# Editing a minibinder against a SUKH-4 family immunity protein

The surface this binder covered, on a SUKH-4 family immunity protein from *Oceaniferula marina*, took in leucine-rich helices, short strands and loops carrying both acidic and basic side chains. All structures and binding outcomes here were computed, and none was measured.

Target (possibly one domain of the protein): MITPSNLLDGYIQRLVEDLPDDLRGLATELSEVVYYPEAVDWGLEAPPDVWAFLCDVGLPKSCPTMIDLDTDAQDLGNYIRIGSTNYGDSVCIEKSRGAVVYLEYEGYHSRHQINTSPLTFLGSICAYDKSALQATREAIRGIDPDAVSEGRWWHAATL

Starting binder, 89 residues: MSEELLRSIDVKLYPDDDDPDRYVIVRVSLYRVGENEYKVVLGRGKSVIVKSEEDANEVVDLFAIYADILSSFSFALYRYFARVIEERR

Computed backbone of the complex, before any changes:
Amino acid sequence: MITPSNLLDGYIQRLVEDLPDDLRGLATELSEVVYYPEAVDWGLEAPPDVWAFLCDVGLPKSCPTMIDLDTDAQDLGNYIRIGSTNYGDSVCIEKSRGAVVYLEYEGYHSRHQINTSPLTFLGSICAYDKSALQATREAIRGIDPDAVSEGRWWHAATL
Amino acid sequence: MSEELLRSIDVKLYPDDDDPDRYVIVRVSLYRVGENEYKVVLGRGKSVIVKSEEDANEVVDLFAIYADILSSFSFALYRYFARVIEERR
């Protein structure tokens, strides 16, 4: 049985094992995990195990496809900002749905869904393999079908 | 505050290794932001602070060399190079 913690640990181990010899020290940055113990206070409309997961397992700080999570979350009202893209978009958890979304920096911060929950976001991250994009897309489809629909982040990331 | 731009480069990151026409441009910018304080900015907001201009330029150079190897994790590379250079002191 694969738990979120085992999934995350296996993913990090794979990344570290694949590092070129001259970048072995990067393992420290790739292994960094962000925990959100304050998630119980965010007012998320989500099952209790989503809160436990964010507190106890966390998310990788350096996520594939140029997403970086912040150590400190920011409450933006309807959204909790947990990170950003290299384009400046805010990666957030949406309080009303528990979805992981990004707010497009250059498009009046329009809402775009990444995943239906932080758990399927973690699953999608952990399934990502740049050397096998078709297999990645199919793996993510099995985890979160809506995340690979045309126009979604994971669809673009697996083209 | 007053930031003086000292250097700016564009780095192409290729999400698909087999398609050279599909790329993202990431700008790496180096600013002087105070005495012995240099800011290296990746894209639109992620930055690291480095204490000397020479070290800051080395962060930029190392990122440009290695970015296409680990393009999906460009922020991790960036923090790693800043850390290693800081630890040499």

The starting binder had no reliably predicted position on the target. Each design was made from the baseline, meaning the best binder up to that point, and compared with it. Edits always name binder residues.

## 1. Phe73His

With Phe73His introduced, predicted affinity rose, and this became the baseline. The binder now docked convincingly, with loop residue His73 against target Leu15, Leu30 and Cys63 and hydrogen-bonded to Tyr11 and Ser62. Histidine probably suited this partly polar pocket because its ring, unlike phenylalanine's, can both pack and hydrogen-bond.

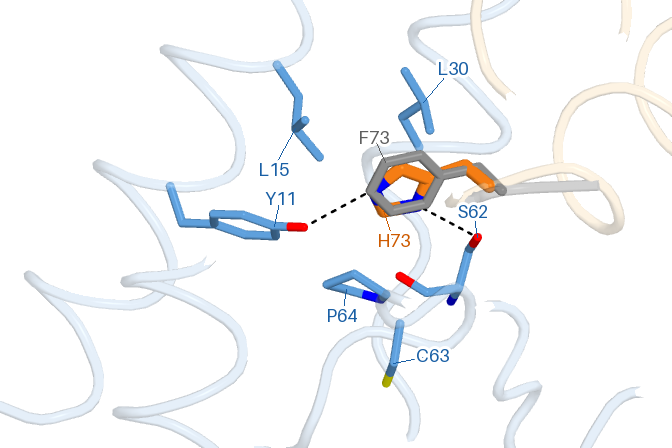
Phe73His near target Tyr11, Leu15, Leu30 and Ser62, with the old side chain gray, the new one orange and target residues blue. Here and below, any dashes link polar atoms that lie close in one sampled model; some don't hold up in repeat predictions, and the text doesn't count them.

## 2. Arg22Gln/Ser72Val

Arg22Gln/Ser72Val seemed unfavorable to predicted binding and was dropped. Arg22 had hydrogen-bonded to the backbone of target Ala156 and Leu159, while Ser72 had rested on target Pro64 and made a backbone hydrogen bond with Met66. The docking became uncertain, and either loop edit could have been responsible.

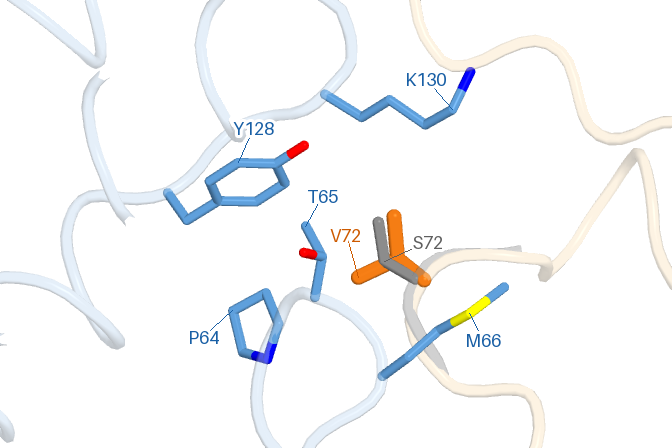
Ser72Val beside target Pro64, Thr65 and Met66.

## 3. His73Arg

Per the model, binding after His73Arg moved sharply downward, so histidine stayed. No dependable pose remained. A long, charged arginine was presumably a poor substitute for a compact ring between target Leu15 and Leu30.

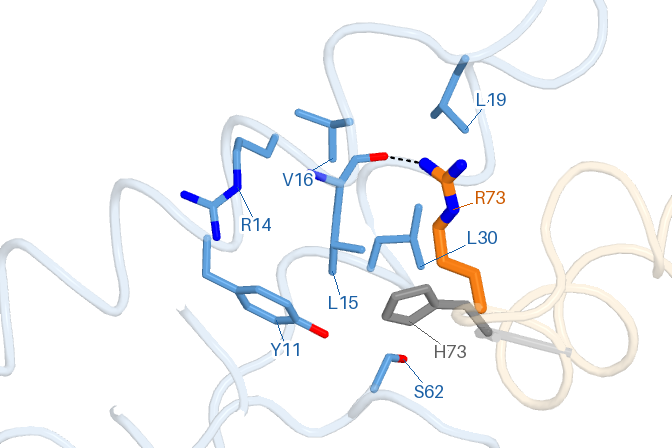
His73Arg among target Tyr11, Leu15, Leu30 and Ser62.

## 4. Tyr14Trp/Arg83Ala

The binder was changed by Tyr14Trp/Arg83Ala. A large predicted impairment followed, and the pair was discarded. Tyr14 had made a backbone hydrogen bond to target Lys130. Arg83, in the second helix, had formed a salt bridge with target Glu29 and hydrogen-bonded to the Gly25 backbone. Alanine can do neither, which may explain the unsettled docking, though tryptophan could have contributed.

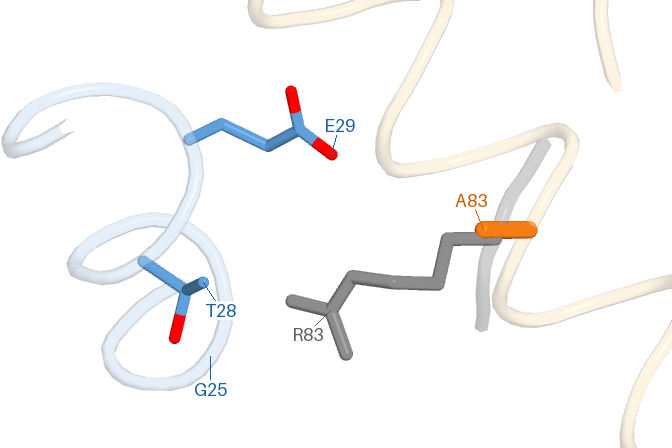
Arg83Ala opposite target Gly25, Thr28 and Glu29.

## 5. Tyr80Met

With Tyr80Met, computed affinity fell steeply, and tyrosine was kept. From the second helix, Tyr80 had lain across target Gly25, Leu26 and Glu29. Glycine leaves a flat patch that a ring can cover, and flexible methionine, which gave no trustworthy pose, probably covered it less well.

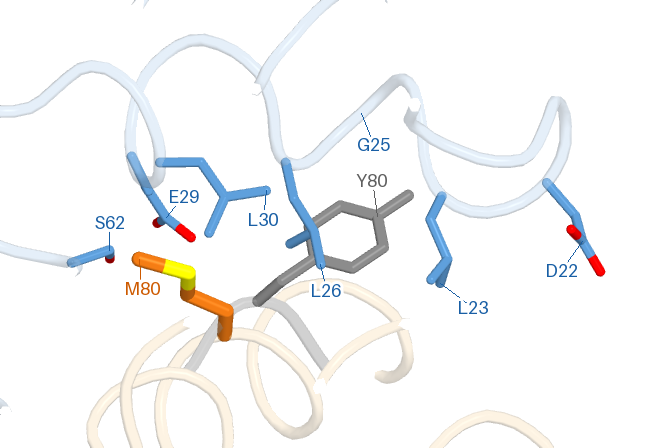
Tyr80Met facing target Gly25, Leu26 and Glu29.

## 6. Ala76Leu

Placed in the baseline, Ala76Leu appeared strongly unfavorable in the prediction and was rejected. Ala76, one helical turn before Tyr80, had sat against target Glu29. The model could not place the leucine variant with confidence, suggesting too little room for a larger side chain.

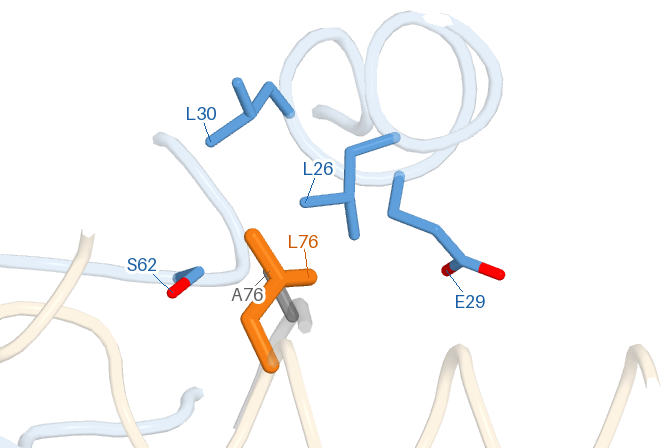
Ala76Leu near target Leu26, Glu29 and Leu30.

## 7. Val24Trp/Phe75Leu/Arg79Val

Modelled binding moved downward after Val24Trp/Phe75Leu/Arg79Val, and none of these edits was retained. Strand residue Val24 had only grazed target Met66 and Tyr87. In the second helix, Phe75 had contacted target Met66, Asp68 and Asn86, and Arg79 had formed salt bridges with Glu32 and Asp68. Losing that charge was one plausible cause of the uncertain docking, but no edit was isolated.

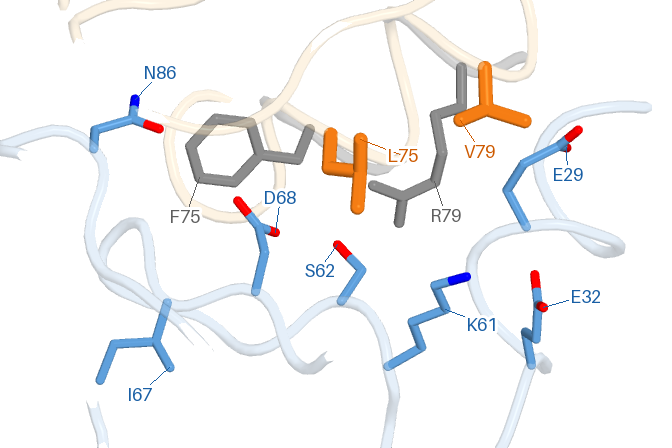
Phe75Leu and Arg79Val near target Glu32, Lys61, Asp68 and Asn86.

## 8. Arg44Gly

Arg44Gly brought a predicted impairment, leaving the baseline unchanged. Loop residue Arg44 had leaned on target Tyr87 and paired with Glu106. Glycine offers neither packing surface nor charge and may also have loosened the loop. No clear binding mode emerged.

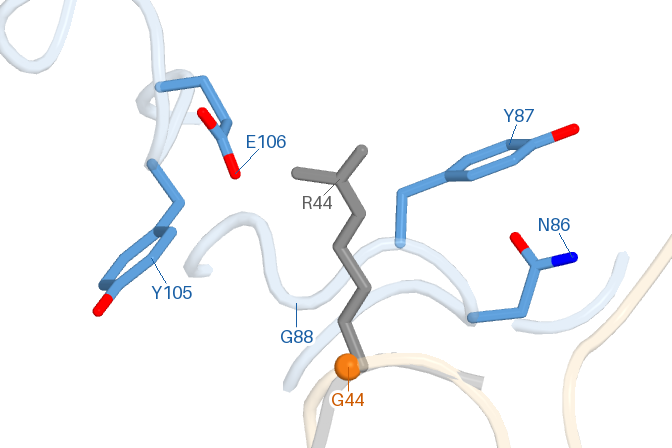
Arg44Gly beside target Tyr87 and Glu106.

## 9. Leu13Tyr/Ser72Asp

With Leu13Tyr/Ser72Asp introduced, predicted affinity rose, and both edits were carried forward. In the first strand, Leu13 had touched target Met66, whereas Tyr13 only brushed Lys130. Asp72 kept the backbone bond to target Met66 but gave up serine's contact with Pro64.

Elsewhere, binder Asp17 settled against target Lys130 and binder Gly45 gained a backbone bond with target Asn86, while His73 lost its hydrogen bonds to target Tyr11 and the Ser62 backbone. These mixed changes did not clearly explain the gain.

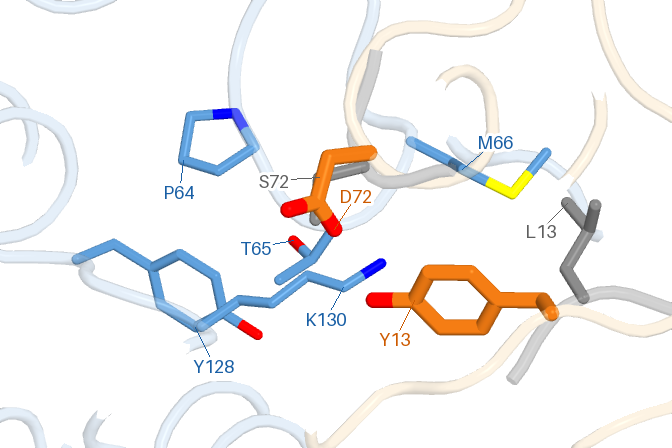
Ser72Asp and Leu13Tyr around target Pro64, Met66 and Lys130.

## 10. Asp17Phe/Gly45Thr

Asp17Phe/Gly45Thr looked highly unfavorable to computed binding and was abandoned. Phenylalanine removed the loop's salt bridge from Asp17 to target Lys130. Threonine added bulk where strand residue Gly45 had bonded to the backbone of target Asn86. Either might have cost the binder its well-defined pose.

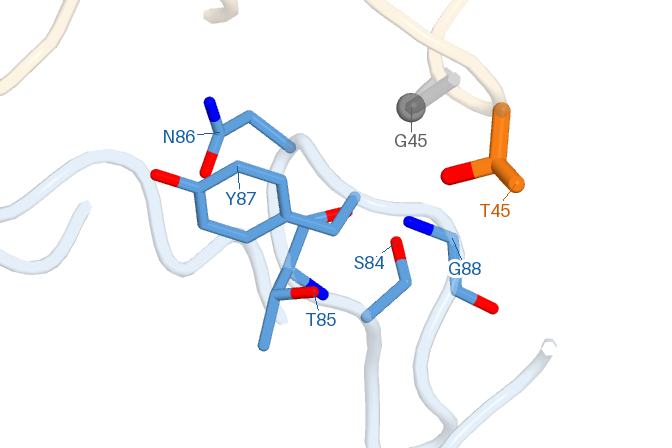
Gly45Thr near target Thr85, Asn86 and Tyr87, with the variant laid onto the earlier design's pose.

## 11. Asp72Glu/His73Lys/Arg79Gln

Per the model, Asp72Glu/His73Lys/Arg79Gln moved binding downward, so the baseline stood. Glu72 reached target Leu15 and Pro64 but lacked the backbone bond to Met66. Lys73 lay along target Leu19 and Leu30 without histidine's hydrogen bond to Ser62. Neutral Gln79 lost the salt bridges to target Glu32 and Asp68. Together, these polar losses probably outweighed the new packing.

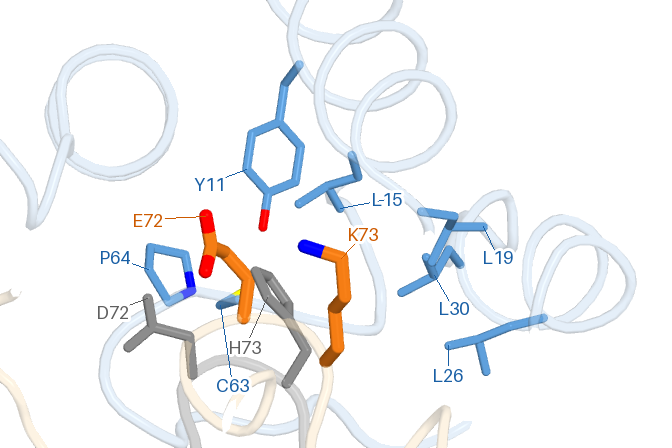
His73Lys and Asp72Glu among target Leu15, Leu19, Leu30 and Pro64.

## 12. Tyr13Leu/Lys46Glu/His73Pro

The binder was changed by Tyr13Leu/Lys46Glu/His73Pro, and the computed result was an impairment, so the set was dropped. Leu13 regained target Met66, but Pro73 made no lasting contact in histidine's pocket. Strand residue Lys46 had formed salt bridges with target Asp68 and Asp70, whereas Glu46 put a negative charge beside Asp68. Both the vacated pocket and the repulsion could have mattered.

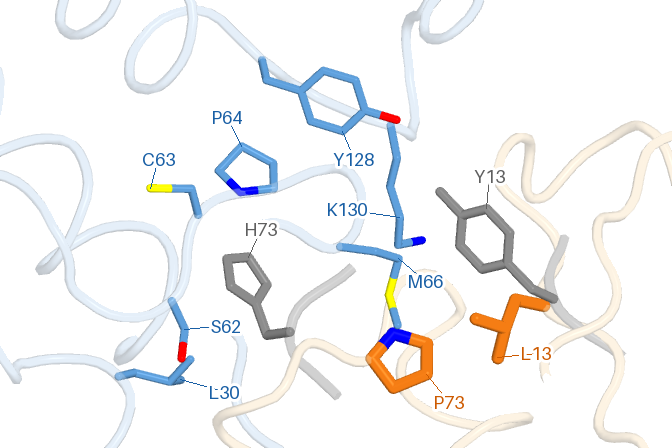
His73Pro and Tyr13Leu near target Leu30, Ser62, Met66 and Lys130.

## 13. Lys46Leu

With Lys46Leu alone, predicted affinity fell, and lysine stayed. Leucine scarcely reached target Asp68 and could not replace lysine's salt bridges or its hydrogen bonds to the Asp68 and Leu69 backbone. Binder Arg79 also lost its pairing with target Glu32. Since glutamate had also appeared in a poorer design, this acidic patch seemed to favor a positive charge.

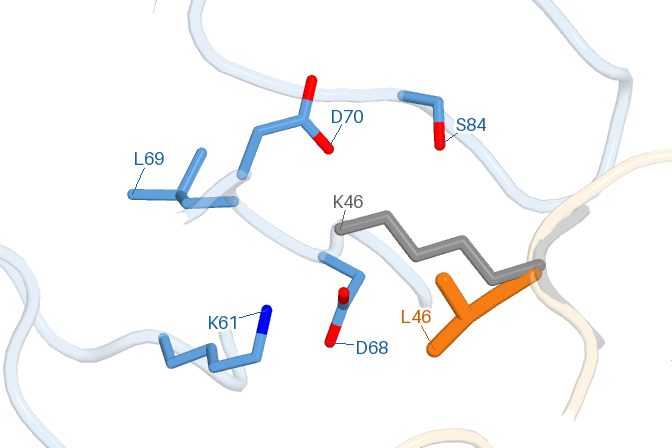
Lys46Leu beside target Asp68, Leu69 and Asp70.

## 14. Leu70Arg/Tyr78Met/Phe81Leu

Leu70Arg/Tyr78Met/Phe81Leu seemed strongly favorable to predicted binding and became the baseline. Loop residue Leu70 had made no persistent contact, but Arg70 lay on target Leu15 and Leu19 and hydrogen-bonded to the backbone of Leu15 and Glu17. Arginine can pack with its stem while donating hydrogen bonds from its tip.

In the second helix, neither Tyr78 nor Met78 engaged the target, and Leu81 lost Phe81's faint contact with target Leu23. Binder Asp17 and Ser71 gained hydrogen bonds to target Lys130, although contacts with Asn86 and Glu32 were lost. Arg70 was the likeliest contributor, but it was never tested alone.

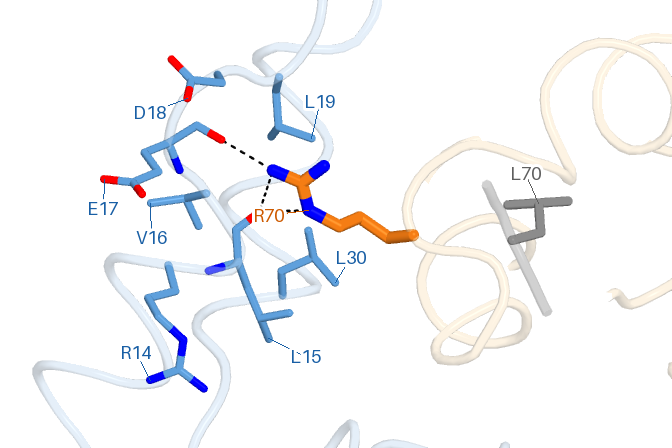
Leu70Arg near target Leu15, Glu17 and Leu19, with the old binder laid onto the new pose.

## 15. Asp17Pro/Arg22Glu/Phe75Lys

Modelled binding after Asp17Pro/Arg22Glu/Phe75Lys moved far downward, and these edits were discarded. Pro17 lost aspartate's salt bridge and backbone bond to target Lys130, and Glu22 lost arginine's hold on Leu159. Lys75 still touched target Asp68 and added Asn86, so the loop edits were the more likely cause.

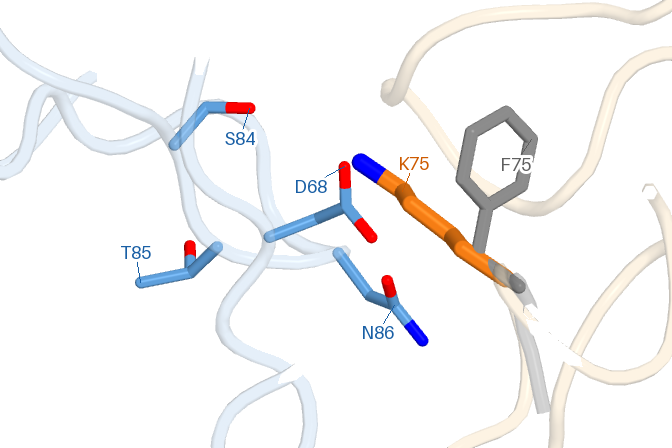
Phe75Lys near target Asp68 and Asn86.

## What this target wants from a binder

Design 14 was the best overall, with a confidently modelled interface and far better predicted binding than the start. It carried Leu13Tyr/Leu70Arg/Ser72Asp/Phe73His/Tyr78Met/Phe81Leu.

Final binder: MSEELLRSIDVKYYPDDDDPDRYVIVRVSLYRVGENEYKVVLGRGKSVIVKSEEDANEVVDLFAIYADIRSDHSFALMRYLARVIEERR

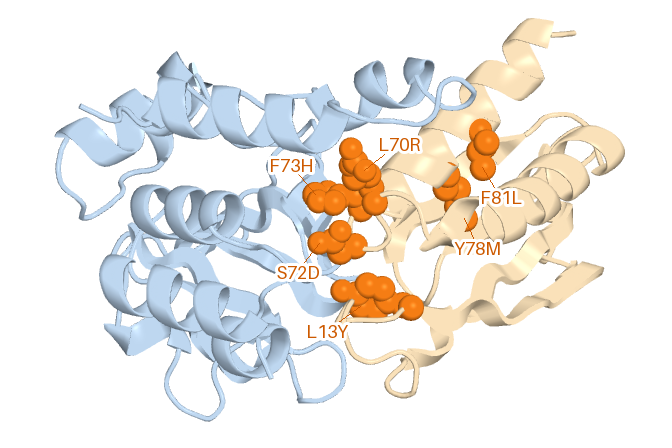
The final complex, with the target pale blue, the binder pale orange and side chains that differ from the start as orange spheres.

Single edits gave the clearest guidance. The predictions favored histidine at binder position 73, packed between target Leu15 and Leu30 and hydrogen-bonded to Ser62. They favored a small residue at 76 and an aromatic ring at 80 against the target helix bearing Glu29. They also favored the positive charges of Arg44 and Lys46, facing target Glu106 and the Asp68/Asp70 patch.

Combined edits gave more tentative support to binder Arg70 by target Leu15, Asp17 by Lys130, Arg22 by Leu159, Arg79 by Asp68 and Arg83 by Glu29. The predictions argued against long basic side chains at 73, added bulk at 76, losing the ring at 80, and removing or reversing the charges that paired with the target.